# Editing a helical minibinder against an ankyrin repeat protein

The target was an ankyrin repeat domain-containing protein from Nocardiaceae, possibly a single domain of it. Its site was a largely helical surface rich in aspartate and glutamate, faced by the second helix of an 81-residue minibinder.

Target sequence: MTEPTPSDLTALRARAAGGDQDAIDELVEQGTVDDLRSLAAAGNSDAVDMLVERAGEREDRDELQRLAAGGSQDAADILEELDG

Starting binder: SIKSYKKAIKFYKVLVKILKYLIKIFKKALKKAKASGNEKEAFRIKRILLLLVIALLRDKRLVKIYQRKKAREEAKEKKKQ

Folding the sequences together gives this model.
Amino acid sequence: MTEPTPSDLTALRARAAGGDQDAIDELVEQGTVDDLRSLAAAGNSDAVDMLVERAGEREDRDELQRLAAGGSQDAADILEELDG
Amino acid sequence: SIKSYKKAIKFYKVLVKILKYLIKIFKKALKKAKASGNEKEAFRIKRILLLLVIALLRDKRLVKIYQRKKAREEAKEKKKQ
């Protein structure tokens, strides 16, 4: 997977800020954790799902606990599978 | 393109169905392994379930994304007419 350049993310962020749904979708896939957290705070459920997915891949129990406390059943499910 | 988005949607919807079925099977197997005290088997099944749940999450998200891409591309084609 080719990592996006800083100018690629800057363009995506600008378009996403303007409400471009294609840019928002790309930012969920390509953005940093900070991008995802900003989108999640704005109510984007895809960003929450991506945060959960990445935390699961890293087996990051602290992040999964935070996401579960915030209402993510998927985070709770993954955390249950990690315990043992 | 609209055609490639349709193909991706179909593909990931099939994967979602398969993953949901596999998760059901492995959850039943986990319950059985725990009940019999087979700790090695239970651990192995938990690792498999972790991978299946993450894959299910990813594929469900991709269905939504491709459905939105398709709808936006269809809207663009209507504006050209």

All structures and binding effects were computed, not measured. Each design was made from, and compared with, the best one so far, called the reference.

## The ends and middle of the binding helix

The first design combined K46Y and K64L. Binder Lys46 had grazed target Glu81 and Gly84, while Lys64 had formed salt bridges with target Asp46 and Asp49. Introducing the pair gave a large decline in predicted binding, and the complex could not be modelled reliably. Leucine cannot form salt bridges, a plausible cost, but the two edits were not separated.

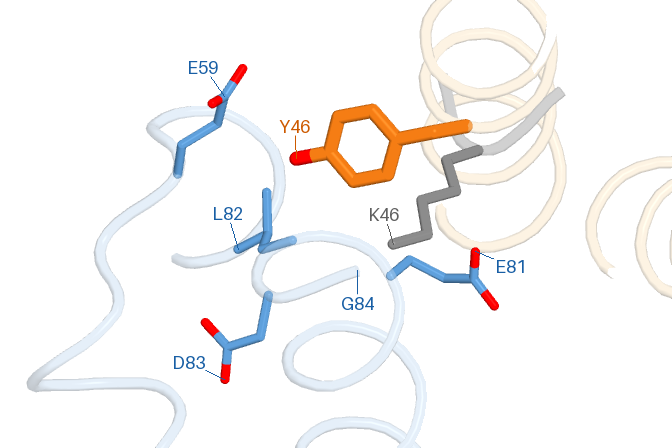
K46Y near target Glu81 and Gly84, with the old side chain in gray, the new one in orange and target residues in blue. Dashes in these pictures mark polar contacts in a single prediction; the text goes by what most predictions agree on, which may be fewer bonds.

R58N replaced a binder arginine that lay against target Glu53 and formed a salt bridge with it. Once it was introduced, the design became a weaker binder in the prediction, with no dependable placement on the target. The short, neutral asparagine probably suited this acidic surface less well.

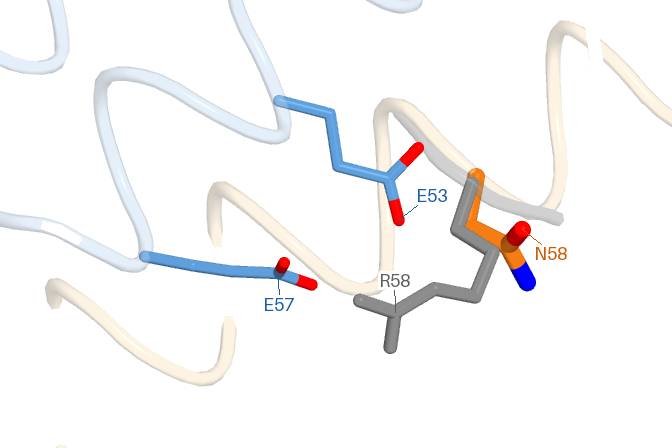
R58N beside target Glu53 and Glu57.

L57V shortened binder Leu57, which contacted target Asp49, Val52, Glu53 and Asp74. For this edit, the model expected binding to rise. Valine kept only the Asp74 contact, but binder Leu50, Val53 and Ile54 gained contacts with target Glu81, Asp77 and Ile78, respectively. The smaller side chain may have let the helix settle closer. L57V was carried forward.

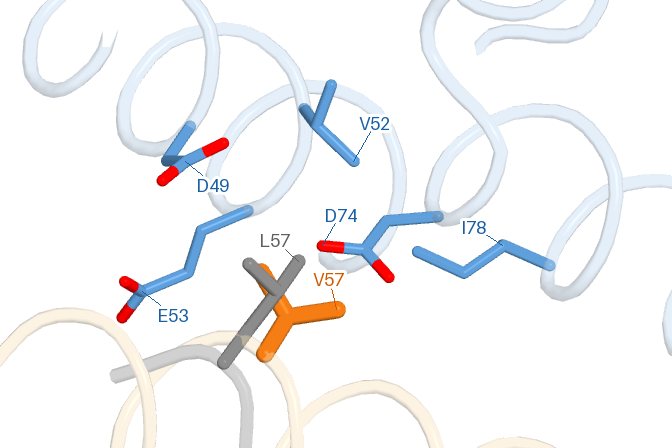
L57V among target Asp49, Val52, Glu53 and Asp74.

## Around Gly56 and the target's C-terminus

K46R changed binder Lys46, which now rested on target Gly84. The variant was predicted to be about as able to bind as the reference, and was not kept. Arginine made the same contact, as might be expected of another long, positive side chain.

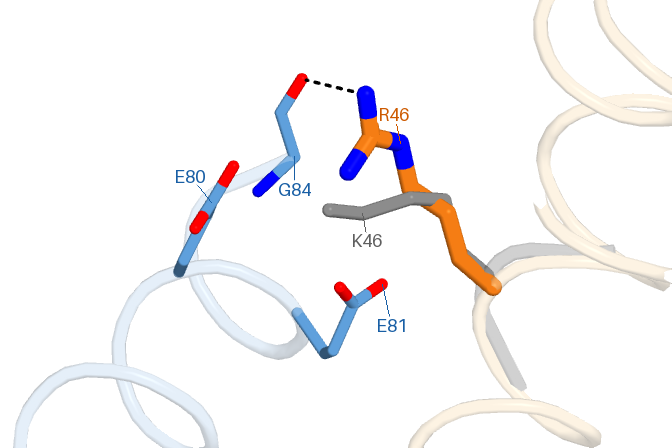
K46R near target Glu81 and Gly84.

The next design paired R47E with L50A. Binder Arg47 had formed a salt bridge with target Glu59, and Leu50 had touched target Glu59, Glu81 and Leu82. Introducing both produced a steep decline in computed binding. The glutamate found no stable partner, the alanine only brushed Glu81 and Leu82, and binder Ile54 lost target Glu57. The reversed charge, the lost nonpolar bulk or both could have been responsible.

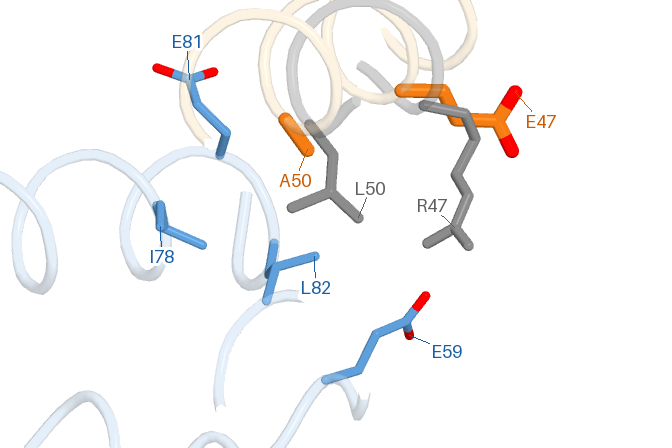
R47E and L50A near target Glu59, Glu81 and Leu82.

I54V trimmed binder Ile54, which sat against target Gly56, Glu57 and Ile78. With this edit, the design was modelled as neither a tighter nor a weaker binder, and the reference stood. Valine gave up Glu57 but retained Gly56 and Ile78, so a slightly smaller nonpolar group apparently sufficed.

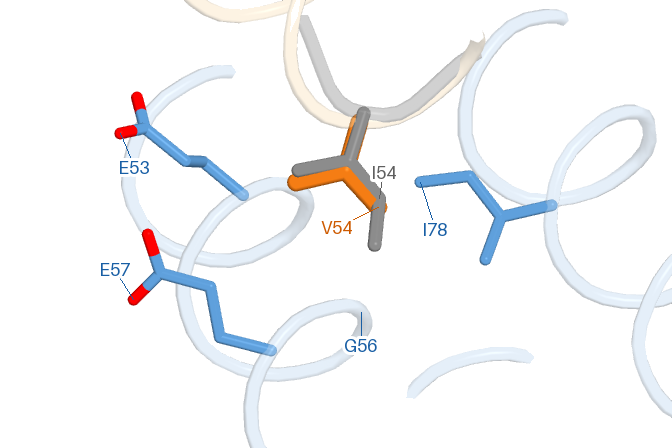
I54V facing target Gly56, Glu57 and Ile78.

I54Y put an aromatic ring in place of the same isoleucine, opposite target Gly56, Glu57 and Ile78. The model expected binding to fall sharply and found no reliable arrangement of the complex. Glycine lets a partner approach the backbone closely, and tyrosine was probably too large for that space.

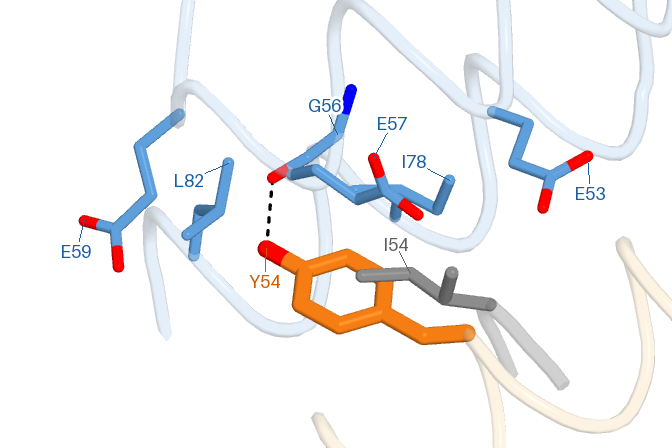
I54Y with target Gly56, Glu57 and Ile78.

K46L and L50F were made together. Binder Lys46 had touched target Gly84, and Leu50 had touched target Glu59, Glu81 and Leu82. The variant was predicted to be far less able to bind. Leucine still met Gly84, while phenylalanine kept Glu59 and Leu82 and exchanged Glu81 for Ile78. These modest shifts did not explain the drop, although the lost charge or the ring's bulk may have mattered.

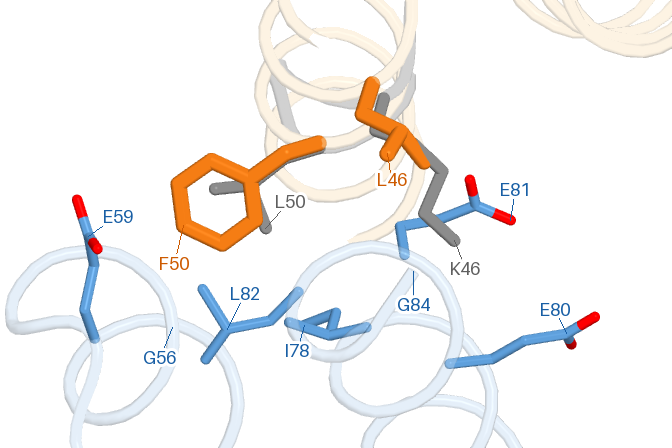
K46L and L50F near target Glu59, Ile78, Leu82 and Gly84.

V53L enlarged binder Val53, which contacted target Asp77 and Ile78. Its introduction improved predicted binding. Leucine kept both partners and perhaps filled the space beside them better. Elsewhere, binder Lys46 gained a hydrogen bond to the backbone of target Asp83 and binder Val57 reached target Asp49, while binder Leu50 and Ile54 lost target Glu81 and Ile78, respectively. This design became the reference.

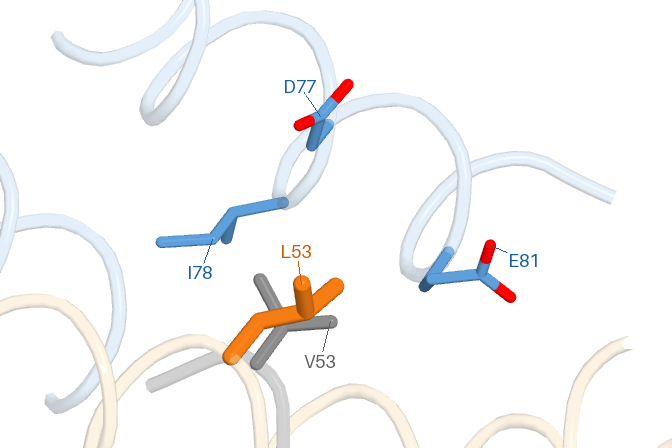
V53L beside target Asp77 and Ile78.

I54N placed a polar amide where binder Ile54 now touched target Gly56 and Glu57. Once it was introduced, the design became a weaker binder by prediction. Asparagine kept only Gly56. Some neighbouring contacts formed, but binder Lys46 lost its backbone hydrogen bond and binder Leu49 lost target Glu81. Shielding an amide from water without a good hydrogen-bond partner was a likely cost.

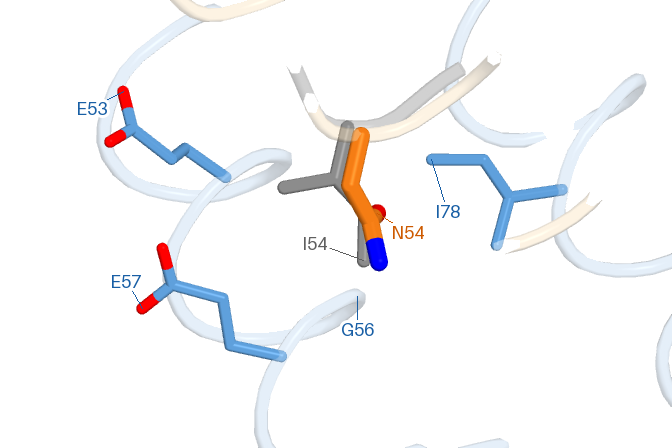
I54N near target Gly56 and Glu57.

## The Asp25–Asp46 patch and the nonpolar contacts

The following design combined K64R and I65L. Binder Lys64 had formed salt bridges with target Asp46 and Asp49, and Ile65 had only skimmed target Asp25 and Glu29. For this pair, the model expected binding to rise. Arginine kept the salt bridges, and leucine settled against Asp25. Binder Lys46 and Val57 gained target Gly84 and Glu53, respectively, while binder Arg61 lost target Met50. Arginine's broad charged group or leucine's different branching may have helped, but neither was tested alone. Both were carried forward.

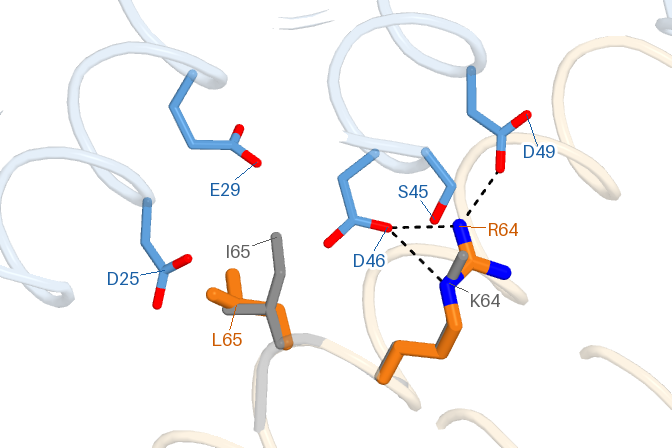
K64R and I65L near target Asp25, Glu29, Asp46 and Asp49.

L49F was then combined with I54N. Binder Leu49 had leaned on target Glu81, and Ile54 on target Gly56 and Glu57. The variant was predicted to be less able to bind. Phenylalanine kept Glu81 and binder Leu50 regained it, but asparagine held only Gly56, and binder Lys46 lost target Glu81 and Gly84. Since I54N had already been unfavorable alone, the ring's own effect remained unclear.

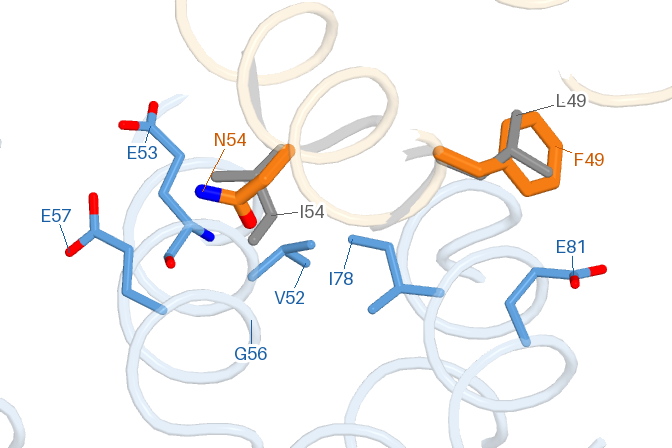
L49F and I54N with target Gly56, Glu57 and Glu81.

R68K exchanged binder Arg68, a salt-bridge partner of target Asp25 and Asp46, for lysine. Introducing it gave no appreciable shift in predicted binding, and it was not adopted. Lysine formed the same bridges, suggesting that either positive side chain could serve.

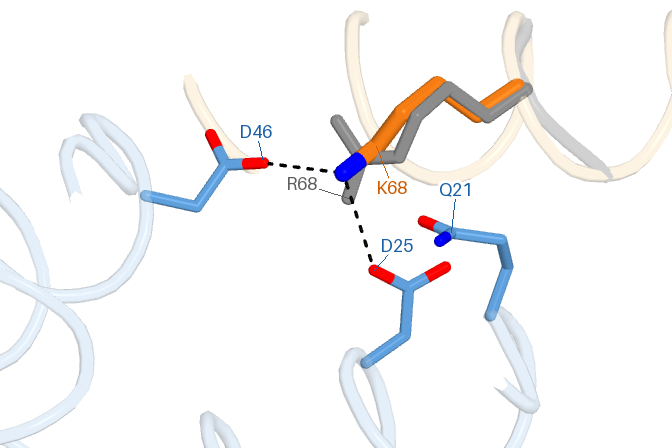
R68K with target Asp25 and Asp46.

## Glu53 and the C-terminal edge

R58N was repeated on the current reference, where binder Arg58 lay against target Glu53 without a salt bridge. With the edit in place, the design was again computed to be a weaker binder. Asparagine still touched Glu53, but binder Val57 no longer did. Arginine's value therefore seemed to extend beyond a single salt bridge, perhaps to its length and its general attraction to the acidic surface.

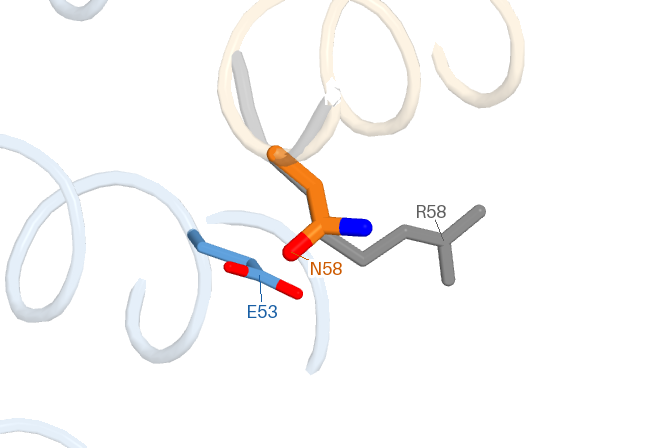
R58N beside target Glu53.

K46R was also revisited. Binder Lys46 now touched target Glu81 and Gly84, formed a salt bridge with Glu81 and hydrogen-bonded to the backbone of target Glu80. The model expected binding to hold, and lysine was retained. Arginine kept the contacts with Glu81 and Gly84 but neither polar bond, so those bonds probably contributed little.

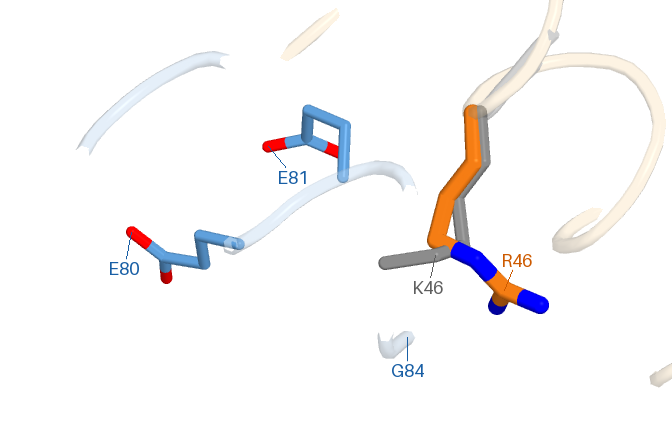
K46R near target Glu80, Glu81 and Gly84.

K46H replaced the same lysine, with its links to target Glu80, Glu81 and Gly84. The variant was predicted to be roughly as able to bind, leaving the reference unchanged. Histidine rested on Gly84 and hydrogen-bonded to its backbone and to Glu81, while binder Leu50 lost target Glu59. This edge appeared to accept several polar arrangements.

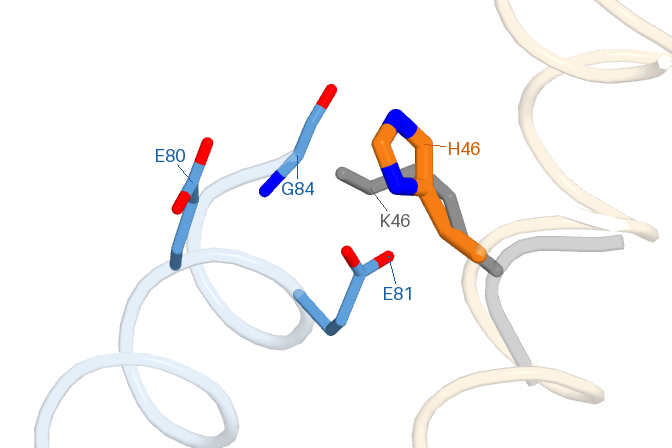
K46H near target Glu80, Glu81 and Gly84.

## Gly56 and the acidic cluster around Asp46

Another design paired I54L with R68L. Binder Ile54 had contacted target Gly56 and Glu57, and Arg68 had bridged target Asp25 and Asp46. Introducing both gave a large decline in predicted binding. Leu54 kept the isoleucine's partners, but Leu68 made no lasting contact. Binder Lys46 and Arg61 lost their salt bridges to target Glu81 and Glu53, respectively, and new contacts, including a bridge from binder Lys69 to Asp25, did not compensate. Removing the charge at 68 was a plausible cause, though I54L could not be excluded.

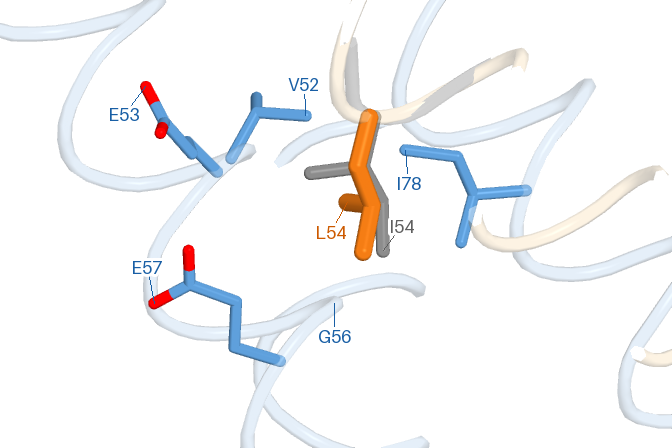
I54L facing target Gly56 and Glu57.

R61E was combined with R68K. Binder Arg61 had formed salt bridges with target Glu29 and Glu53 and touched target Asp46, while Arg68 had bridged target Asp25 and Asp46. Once both were introduced, the design became a far weaker binder in the model. Lysine preserved the bridges at 68, whereas the new glutamate lost those at 61 and sat close to the like-charged Asp46. Because R68K alone had been neutral, the charge reversal was the likely cause.

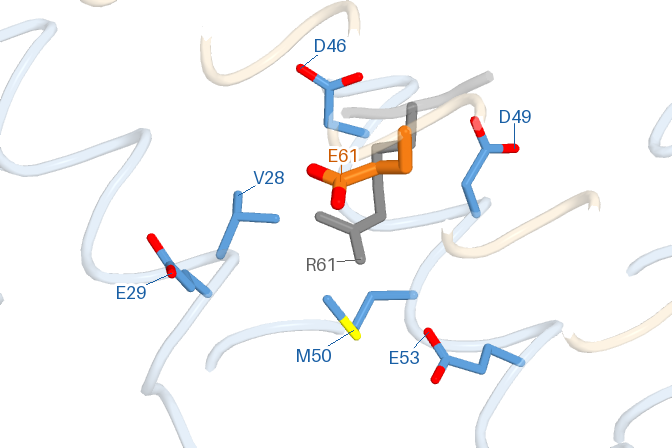
R61E among target Glu29, Asp46 and Glu53.

## What the target favored

The best design carried V53L, L57V, K64R and I65L. It was predicted to bind far better than the starting binder, with a confidently modelled interface.

Final binder: SIKSYKKAIKFYKVLVKILKYLIKIFKKALKKAKASGNEKEAFRIKRILLLLLIALVRDKRLVRLYQRKKAREEAKEKKKQ

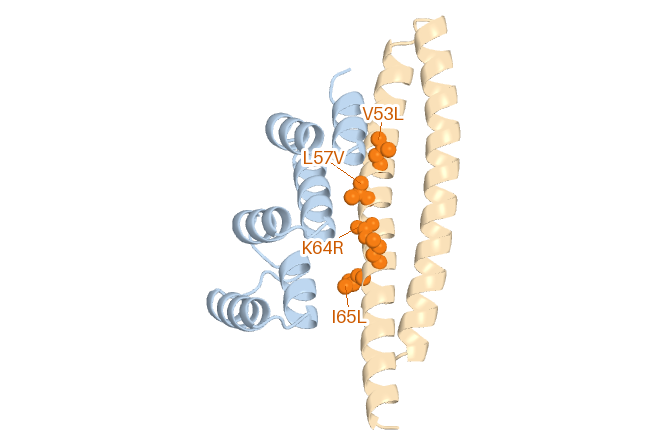
The final complex, with the target in pale blue, the binder in pale orange and side chains that differ from the start as orange spheres.

The predictions favored long, positive side chains along the acidic surface: binder Arg47 against target Glu59, Arg58 against Glu53, Arg61 against Glu29 and Glu53, Arg64 against Asp46 and Asp49, and arginine or lysine at 68 against Asp25 and Asp46. Binder Lys60 and Arg72 added salt bridges, to target Asp74 and to Asp22 and Asp25 respectively, but were never edited. Binder position 46 accepted lysine, arginine or histidine.

Among these charges, the predictions favored closely sized aliphatic residues: leucine at binder position 53 against target Asp77 and Ile78, isoleucine or valine at 54 against Gly56, and valine at 57 near Val52 and Asp74. Leucines at binder positions 49, 50 and 65 completed the face, although these positions were edited only in pairs.

The predictions argued against tyrosine or asparagine at binder position 54, asparagine at 58 and a negative charge at 61. On the less direct evidence of paired edits, they also disfavored alanine or phenylalanine at 50, tyrosine or leucine at 46, and removal of the positive charge at 47, 64 or 68.